The target is an AraC family transcriptional regulator from Bradyrhizobium, and its sequence here may represent a single domain. The binding site spans helices and loops, where hydrophobic and aromatic side chains lie beside positively charged ones. The binder is a nanobody of 121 residues.

Target sequence: MSRMSRIFSMETGLILKAWRQRARIAFAIDQLSVGRSISRVAADVGFSSVAAFSFAFRQLMKIPPTAFLHYLPKRVVSSVGECDSTP

Starting nanobody: QVQLQESGGGLVQAGGSLRLSCAASGRISDLAALGWYRQAPGKERELVATILPLGYTNYADSVRGRFTIARDNAKNTVYLQMNSLNPEDTAVYYCNAVRADEETDELYHYWGQGTQVTVSS

A model of the two together, with the target as the first chain:
Amino acid sequence: MSRMSRIFSMETGLILKAWRQRARIAFAIDQLSVGRSISRVAADVGFSSVAAFSFAFRQLMKIPPTAFLHYLPKRVVSSVGECDSTP
Amino acid sequence: QVQLQESGGGLVQAGGSLRLSCAASGRISDLAALGWYRQAPGKERELVATILPLGYTNYADSVRGRFTIARDNAKNTVYLQMNSLNPEDTAVYYCNAVRADEETDELYHYWGQGTQVTVSS
Repeated sequence: MSRMSRIFSMETGLILKAWRQRARIAFAIDQLSVGRSISRVAADVGFSSVAAFSFAFRQLMKIPPTAFLHYLPKRVVSSVGECDSTP
Repeated sequence: QVQLQESGGGLVQAGGSLRLSCAASGRISDLAALGWYRQAPGKERELVATILPLGYTNYADSVRGRFTIARDNAKNTVYLQMNSLNPEDTAVYYCNAVRADEETDELYHYWGQGTQVTVSS
């Protein structure tokens, strides 16, 4: 049993996990950009909690999701069907 | 602390181009947002462009399609490419950086001293 084969498999698994996290956060940003709430987005992209989502988001974006919302373009929203919960 | 130094301003004819640079004293990959603001005489400072991690950008409507913000993390520099300039773009341009406090998530803003851009007709 090759020691190099085990090390390569572990490193590949870590790279794939990191890539999946980036993809989840990129998808989350797309959803936030169209006006979905942080809690809805966290659930939709598969985080077990808003806290877990916020931690992952901050690791990549260097700010929490609430602060990121201030950098999104304002939109004219004539019919957003979702109610945001207030904190 | 982050210190920011702008350069590349000057006098340019309408229709011309300029590229502004902003050098940072720390690693910009650790920053939450980088941007350019401008202030014309007698007016309030206004957003021009921002760039966030993963390449997310936002532009003021008045510059969209003419200006491009970019970052180079290796050089700790953010750029503003300004094309098709008109006299209404005349202002002092300020570099801005934002860092979130690691413990409180409080946002800290840092500003450069500004660089003058003058567009003549």

All structures are computed, and each effect rests on a prediction model's assessment of the interface rather than on measurement. Residues are numbered sequentially along each chain, not by an antibody scheme. Each trial modifies the best design so far and is compared with it, and only improvements are carried forward.

## Trial 1: Pro53 to Ser

In the binder's CDR2, Pro53 rests against target Met61. Our model suggests that changing it to Ser hinders recognition of the target. Serine keeps the contact and adds a hydrogen bond to the Met61 backbone, while binder Ala100 loses its backbone hydrogen bond to target Arg58. Proline's rigidity may help this version of the loop hold its shape.

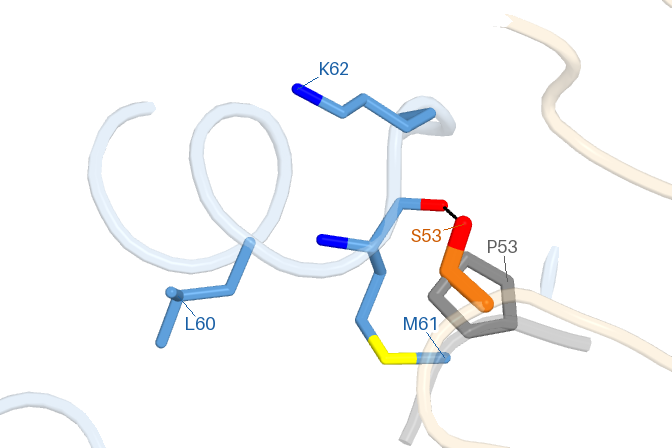
Pro53 to Ser beside target Leu60, Met61 and Lys62, with the old side chain gray, the new one orange and target residues blue. Here and below, any dashes link polar atoms that lie close in one sampled model; the text follows the consensus of the predictions, so the two can differ.

## Trial 2: Leu31 to Ile, Pro53 to Trp

Leu31 in CDR1 grazes target Lys62, and Pro53 lies on target Met61. With both substitutions, the predicted grip on the target loosens. Ile31 remains peripheral, whereas Trp53 lies against Lys62 instead of Met61. The large ring may fit poorly, although the two effects cannot be separated.

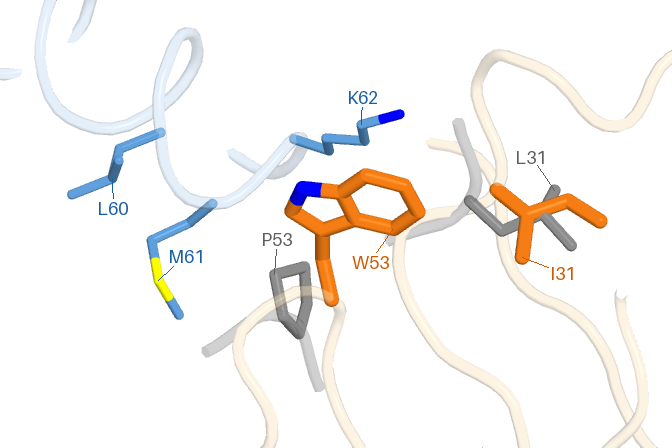
Pro53 to Trp and Leu31 to Ile near target Leu60, Met61 and Lys62, with the old binder laid onto the new pose.

## Trial 3: Tyr56 to Asp

Tyr56 in CDR2 contacts Ile29 on a target helix. With Asp here, the binder is expected to bind less avidly. The Ile29 contact disappears, the carboxylate sits near the target's Asp30, and the pose shifts. Lost hydrophobic packing and repulsion between negative charges probably both contribute.

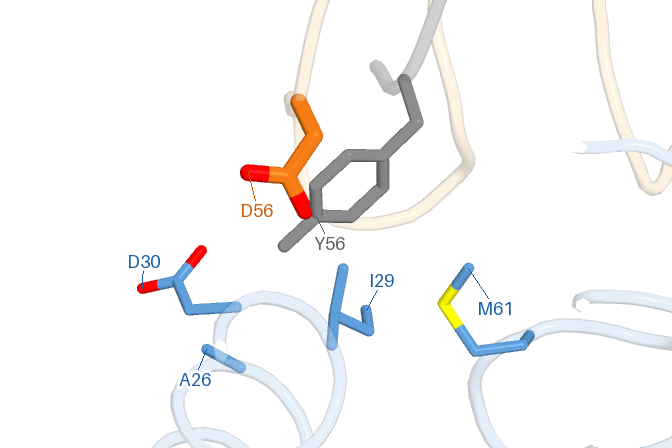
Tyr56 to Asp near target Ala26, Ile29, Asp30 and Met61.

## Trial 4: Asp30 to Gly, Leu54 to Lys

The binder's own Asp30, in CDR1, just reaches target Lys62, while Leu54 in CDR2 meets target Met61. Predicted affinity worsens with this pair. Lys54 contacts target Leu60 but brings a positive charge close to target Arg22. Repulsion is a plausible cause, though glycine may also loosen CDR1.

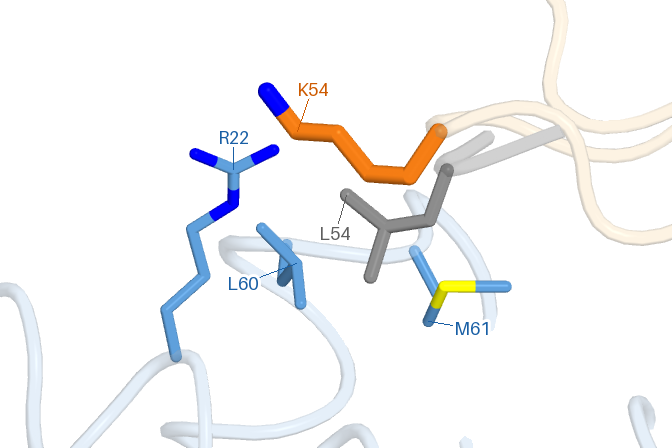
Leu54 to Lys near target Arg22, Leu60 and Met61.

## Trial 5: Asp30 to Glu

This substitution lengthens binder Asp30, at the edge of target Lys62, and preserves its charge. The variant is predicted to bind about as strongly. Glu30 remains marginal to the interface. Binder Ala100 again loses its bond to target Arg58, so that loss alone is unlikely to explain the earlier setbacks.

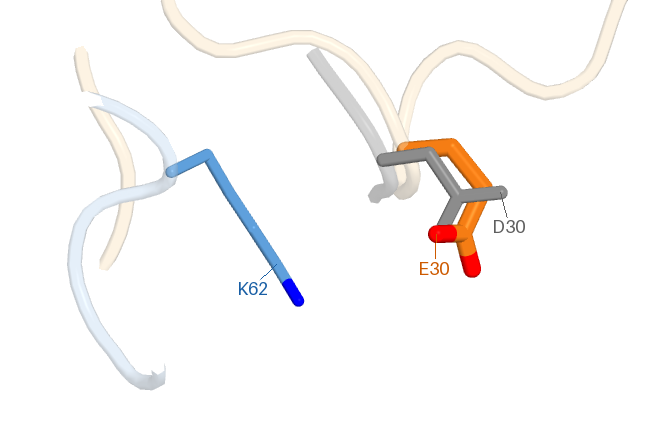
Asp30 to Glu beside target Lys62.

## Trial 6: Leu31 to Asn, Leu107 to Ile

Binder Leu31 brushes target Lys62, and Leu107 in CDR3 rests on target Ala67. Our model suggests that these substitutions severely hinder recognition. It cannot place the binder reliably, so no contacts are available to explain the loss or assign it to either change.

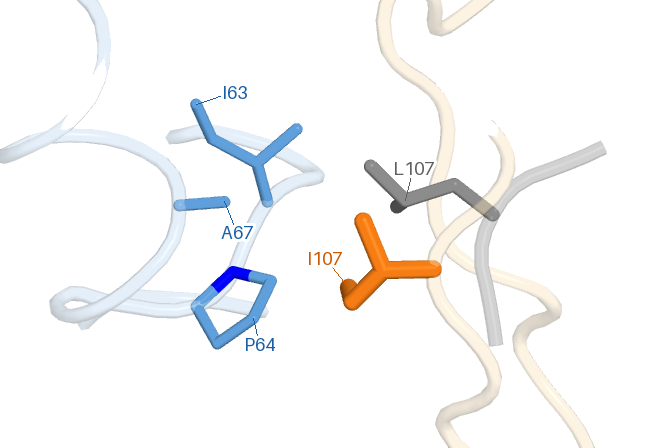
Leu107 to Ile with target Ile63, Pro64 and Ala67.

## Trial 7: Leu52 to Phe

Leu52 in CDR2 sits among target Met61, Phe68 and Tyr71. The modelled grip of the Phe variant tightens, making it the best design so far. Phe52 keeps the same partners, and its larger aromatic side chain probably fills this hydrophobic patch more completely. In CDR3, Leu107 replaces Ala100 against target Ile63, and the backbone bonds from Ala100 and Asp101 to target Arg58 are lost.

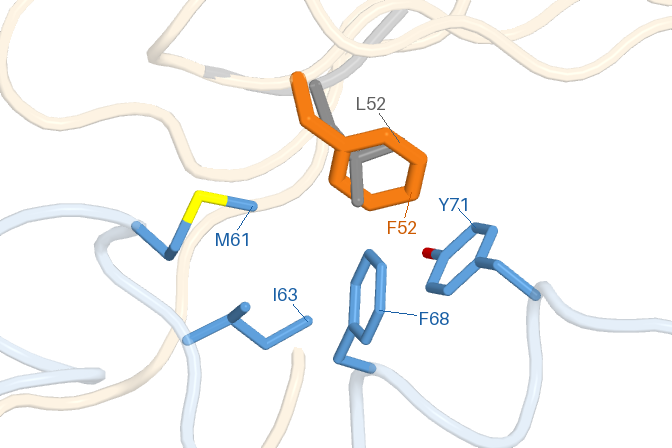
Leu52 to Phe among target Met61, Ile63, Phe68 and Tyr71.

## Trial 8: Ala33 to Val, Leu54 to Phe

In the Phe52 design, Ala33 of CDR1 touches target Tyr71, and Leu54 meets target Arg22, Ile25 and Met61. With both enlarged, the binder is expected to bind less avidly. Val33 additionally reaches target Ile63, which binder Ala32 and Leu107 release, and Phe54 exchanges Ile25 for target Leu60. The added bulk may disturb neighbouring packing, but neither substitution is tested alone.

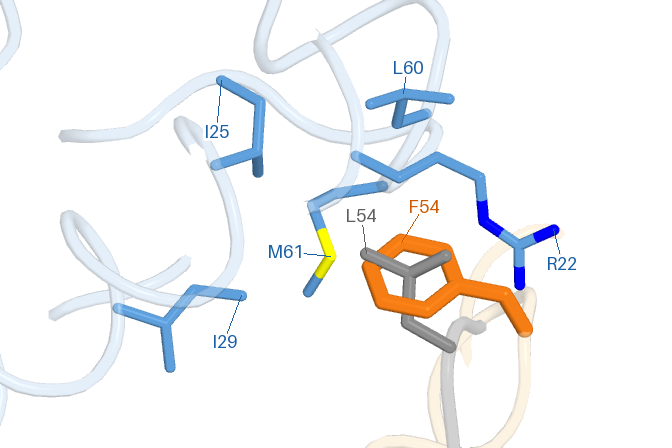
Leu54 to Phe near target Arg22, Ile25, Ile29, Leu60 and Met61.

## Trial 9: Ala32 to Trp, Asn58 to Arg

Ala32 in CDR1 lies against target Lys62 and Ile63, while Asn58 in CDR2 hydrogen-bonds to the backbone of target Tyr71. Computed affinity worsens sharply, and no dependable arrangement of the complex emerges. Either larger side chain could crowd the interface, but there are no contacts to confirm this.

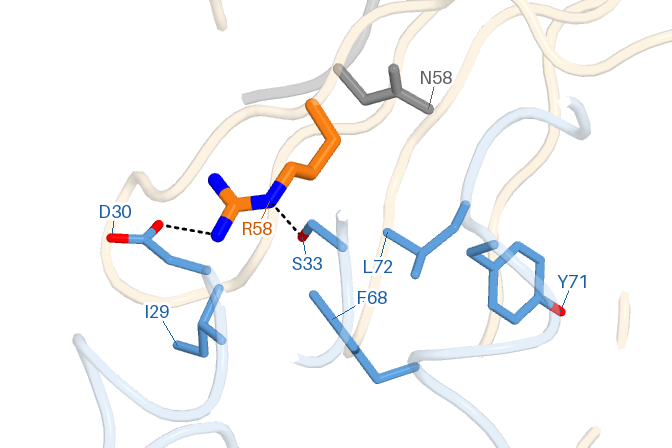
Binder Asn58 to Arg with target Ile29, Asp30, Ser33, Phe68, Tyr71 and Leu72.

## Trial 10: Pro53 to Ser beside Phe52

Binder Pro53, still on target Met61, again becomes Ser. This variant is predicted to bind about as strongly as the best design so far. Serine bonds to the Met61 backbone as before, and binder Leu54 gains contact with target Leu60. Perhaps Phe52 steadies the loop enough to make proline dispensable: a substitution's effect can depend on its neighbours.

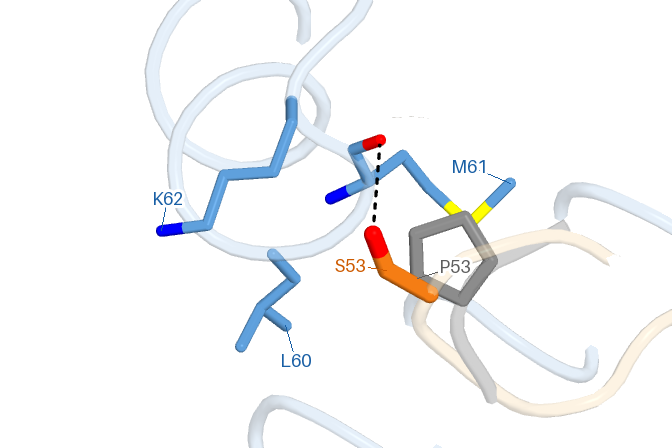
Pro53 to Ser near target Leu60, Met61 and Lys62.

## Trial 11: Tyr56 to Ile

Binder Tyr56, against target Ile29, gives way to a branched aliphatic residue. Our model suggests that recognition is essentially unaffected. Ile56 retains Ile29 and also reaches target Met61 and Phe68. Taken with the Asp variant, this implies that hydrophobic contact matters more here than the ring itself.

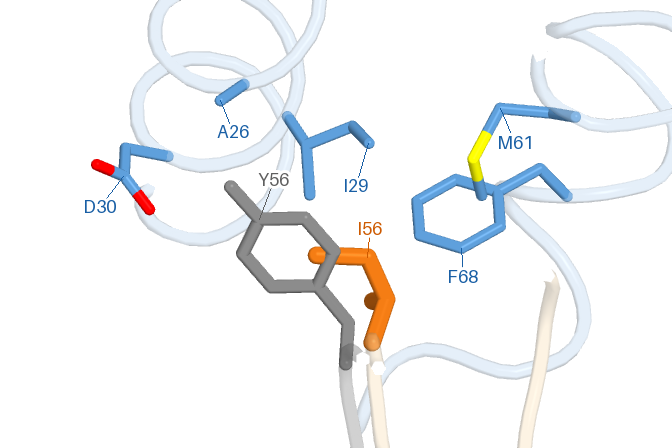
Tyr56 to Ile near target Ala26, Ile29, Asp30, Met61 and Phe68.

## Trial 12: Leu54 to Ile

Binder Leu54, touching target Arg22, Ile25 and Met61, is replaced by its isomer. The predicted grip neither tightens nor loosens appreciably. Ile54 keeps Arg22 and Met61 and trades Ile25 for target Ala26 and Ile29, apparently an even exchange of hydrophobic surface.

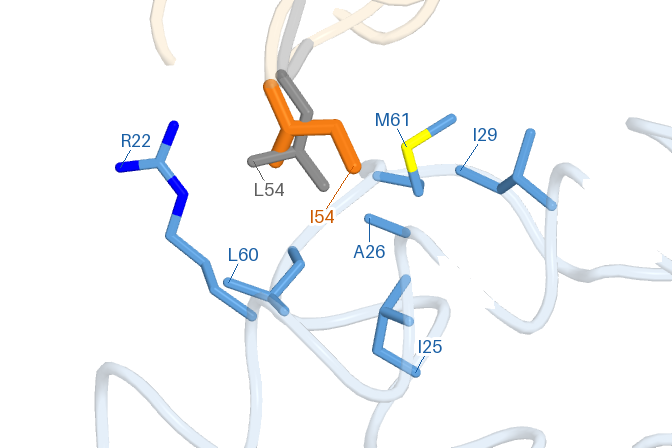
Leu54 to Ile among target Arg22, Ile25, Ala26, Ile29, Leu60 and Met61.

## Trial 13: Phe52 to Leu, Leu54 to Ala

Binder Phe52 contacts target Met61, Phe68 and Tyr71, while Leu54 contacts target Arg22, Ile25 and Met61. With both made smaller, the binder is expected to bind far less avidly. Its position on the target becomes uncertain. Because the starting design docks with Leu52, trimming Leu54 probably adds to the cost of losing the ring.

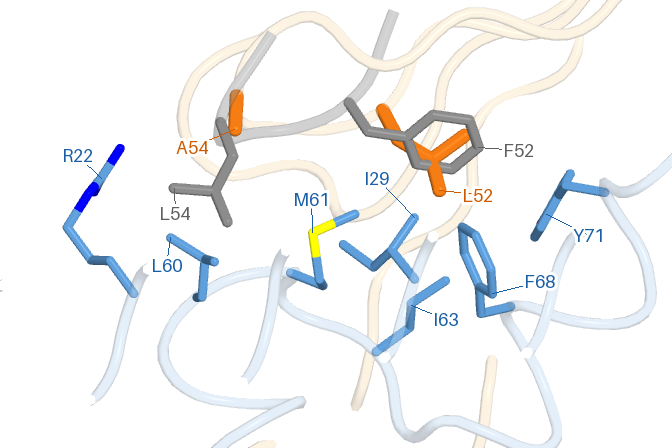
Phe52 to Leu and Leu54 to Ala with target Arg22, Ile29, Leu60, Met61, Ile63, Phe68 and Tyr71.

## Trial 14: Asp30 to Ser

This substitution removes the charge from binder Asp30, which skims target Lys62. Predicted affinity is roughly maintained. Ser30 makes equally little contact, suggesting that the charge contributes little.

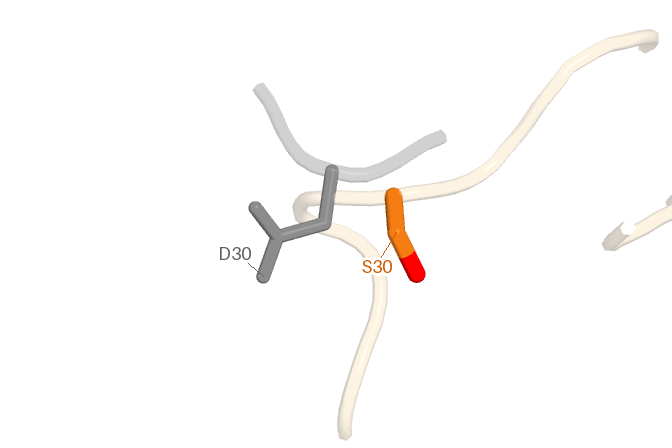
Asp30 to Ser, with no target residue close enough to be drawn.

## Trial 15: Asp30 to Glu, Asp105 to Ser

Binder Asp30 lies at the fringe near target Lys62, whereas Asp105 in CDR3 forms a salt bridge with target Arg58 and touches target Pro64. The double variant is predicted to bind about as strongly. Ser105 keeps Pro64 and hydrogen-bonds to Arg58, which may compensate for the lost salt bridge.

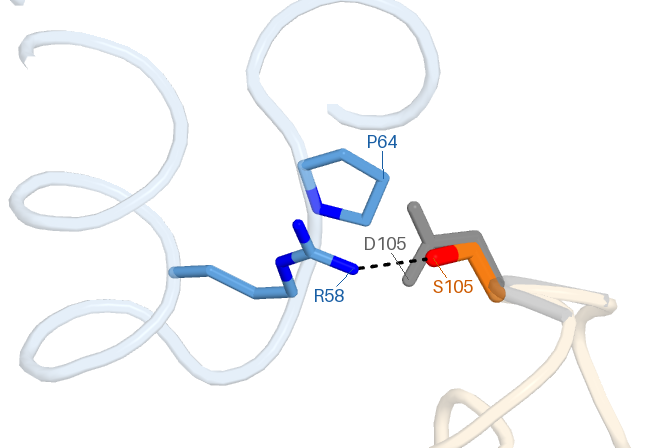
Asp105 to Ser beside target Arg58 and Pro64.

## Trial 16: Ala33 to Val, His109 to Asp

Binder Ala33 rests on target Tyr71, which His109 in CDR3 scarcely reaches. Our model suggests that the pair enhances recognition, and both substitutions are kept. Val33 adds target Ile63, while Asp109 lies against Tyr71 and hydrogen-bonds to it. Framework Leu47 gains target Tyr71, Leu72 and Pro73, although some packing is lost, including binder Leu54 on target Met61. Fuller engagement of Tyr71 is a likely explanation. Val33 also appears in the unfavorable pair of trial 8, and neither substitution can be credited alone.

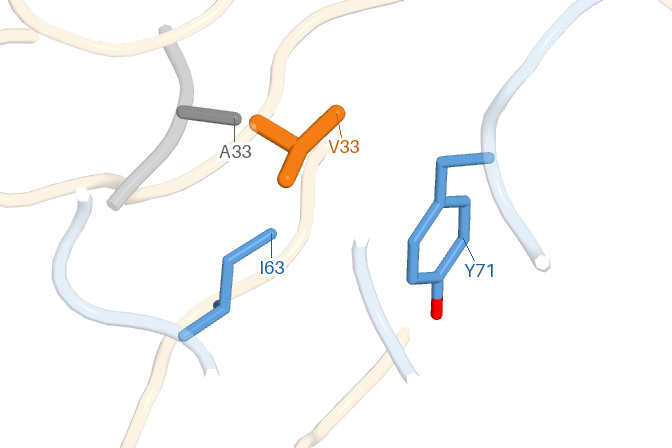
Ala33 to Val beside target Ile63 and Tyr71.

## What the target wants

The best design overall combines Leu52 to Phe, Ala33 to Val and His109 to Asp. It is predicted to bind far better than the starting nanobody, with a confidently modelled interface.

Final nanobody: QVQLQESGGGLVQAGGSLRLSCAASGRISDLAVLGWYRQAPGKERELVATIFPLGYTNYADSVRGRFTIARDNAKNTVYLQMNSLNPEDTAVYYCNAVRADEETDELYDYWGQGTQVTVSS

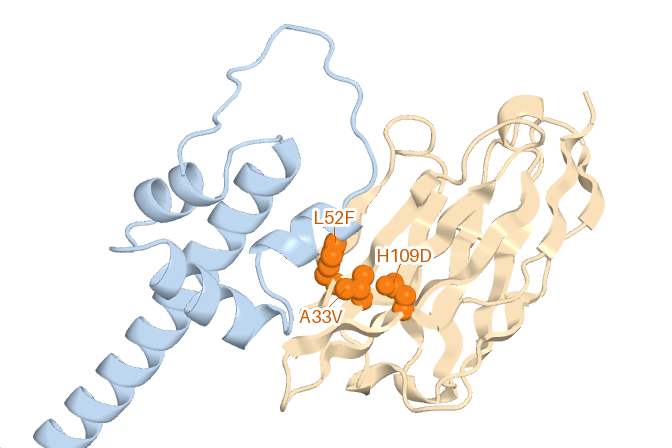
The final complex, with the target pale blue, the binder pale orange and side chains that differ from the start as orange spheres.

The predictions favor a binder that covers the hydrophobic patch of target Met61, Ile63, Phe68 and Tyr71. Phe at binder position 52 is the only gain isolated to a single substitution. Val33 and Asp109 are favored together, supplying compact packing and a hydrogen bond to target Tyr71. Binder position 54 suits a medium aliphatic residue, Leu or Ile, and position 56 accepts Tyr or Ile against target Ile29. Binder position 30 is tolerant, position 53 accepts Pro or Ser once Phe52 is present, and a hydrogen-bonding residue at 105 appears sufficient for target Arg58.

The predictions disfavor a negative charge at binder position 56, near target Asp30. Evidence from paired substitutions, which is less certain, also argues against Lys, Phe or Ala at binder position 54 and Trp at 53. Trp32 with Arg58, and Asn31 with Ile107, are binder combinations that the predictions strongly discourage.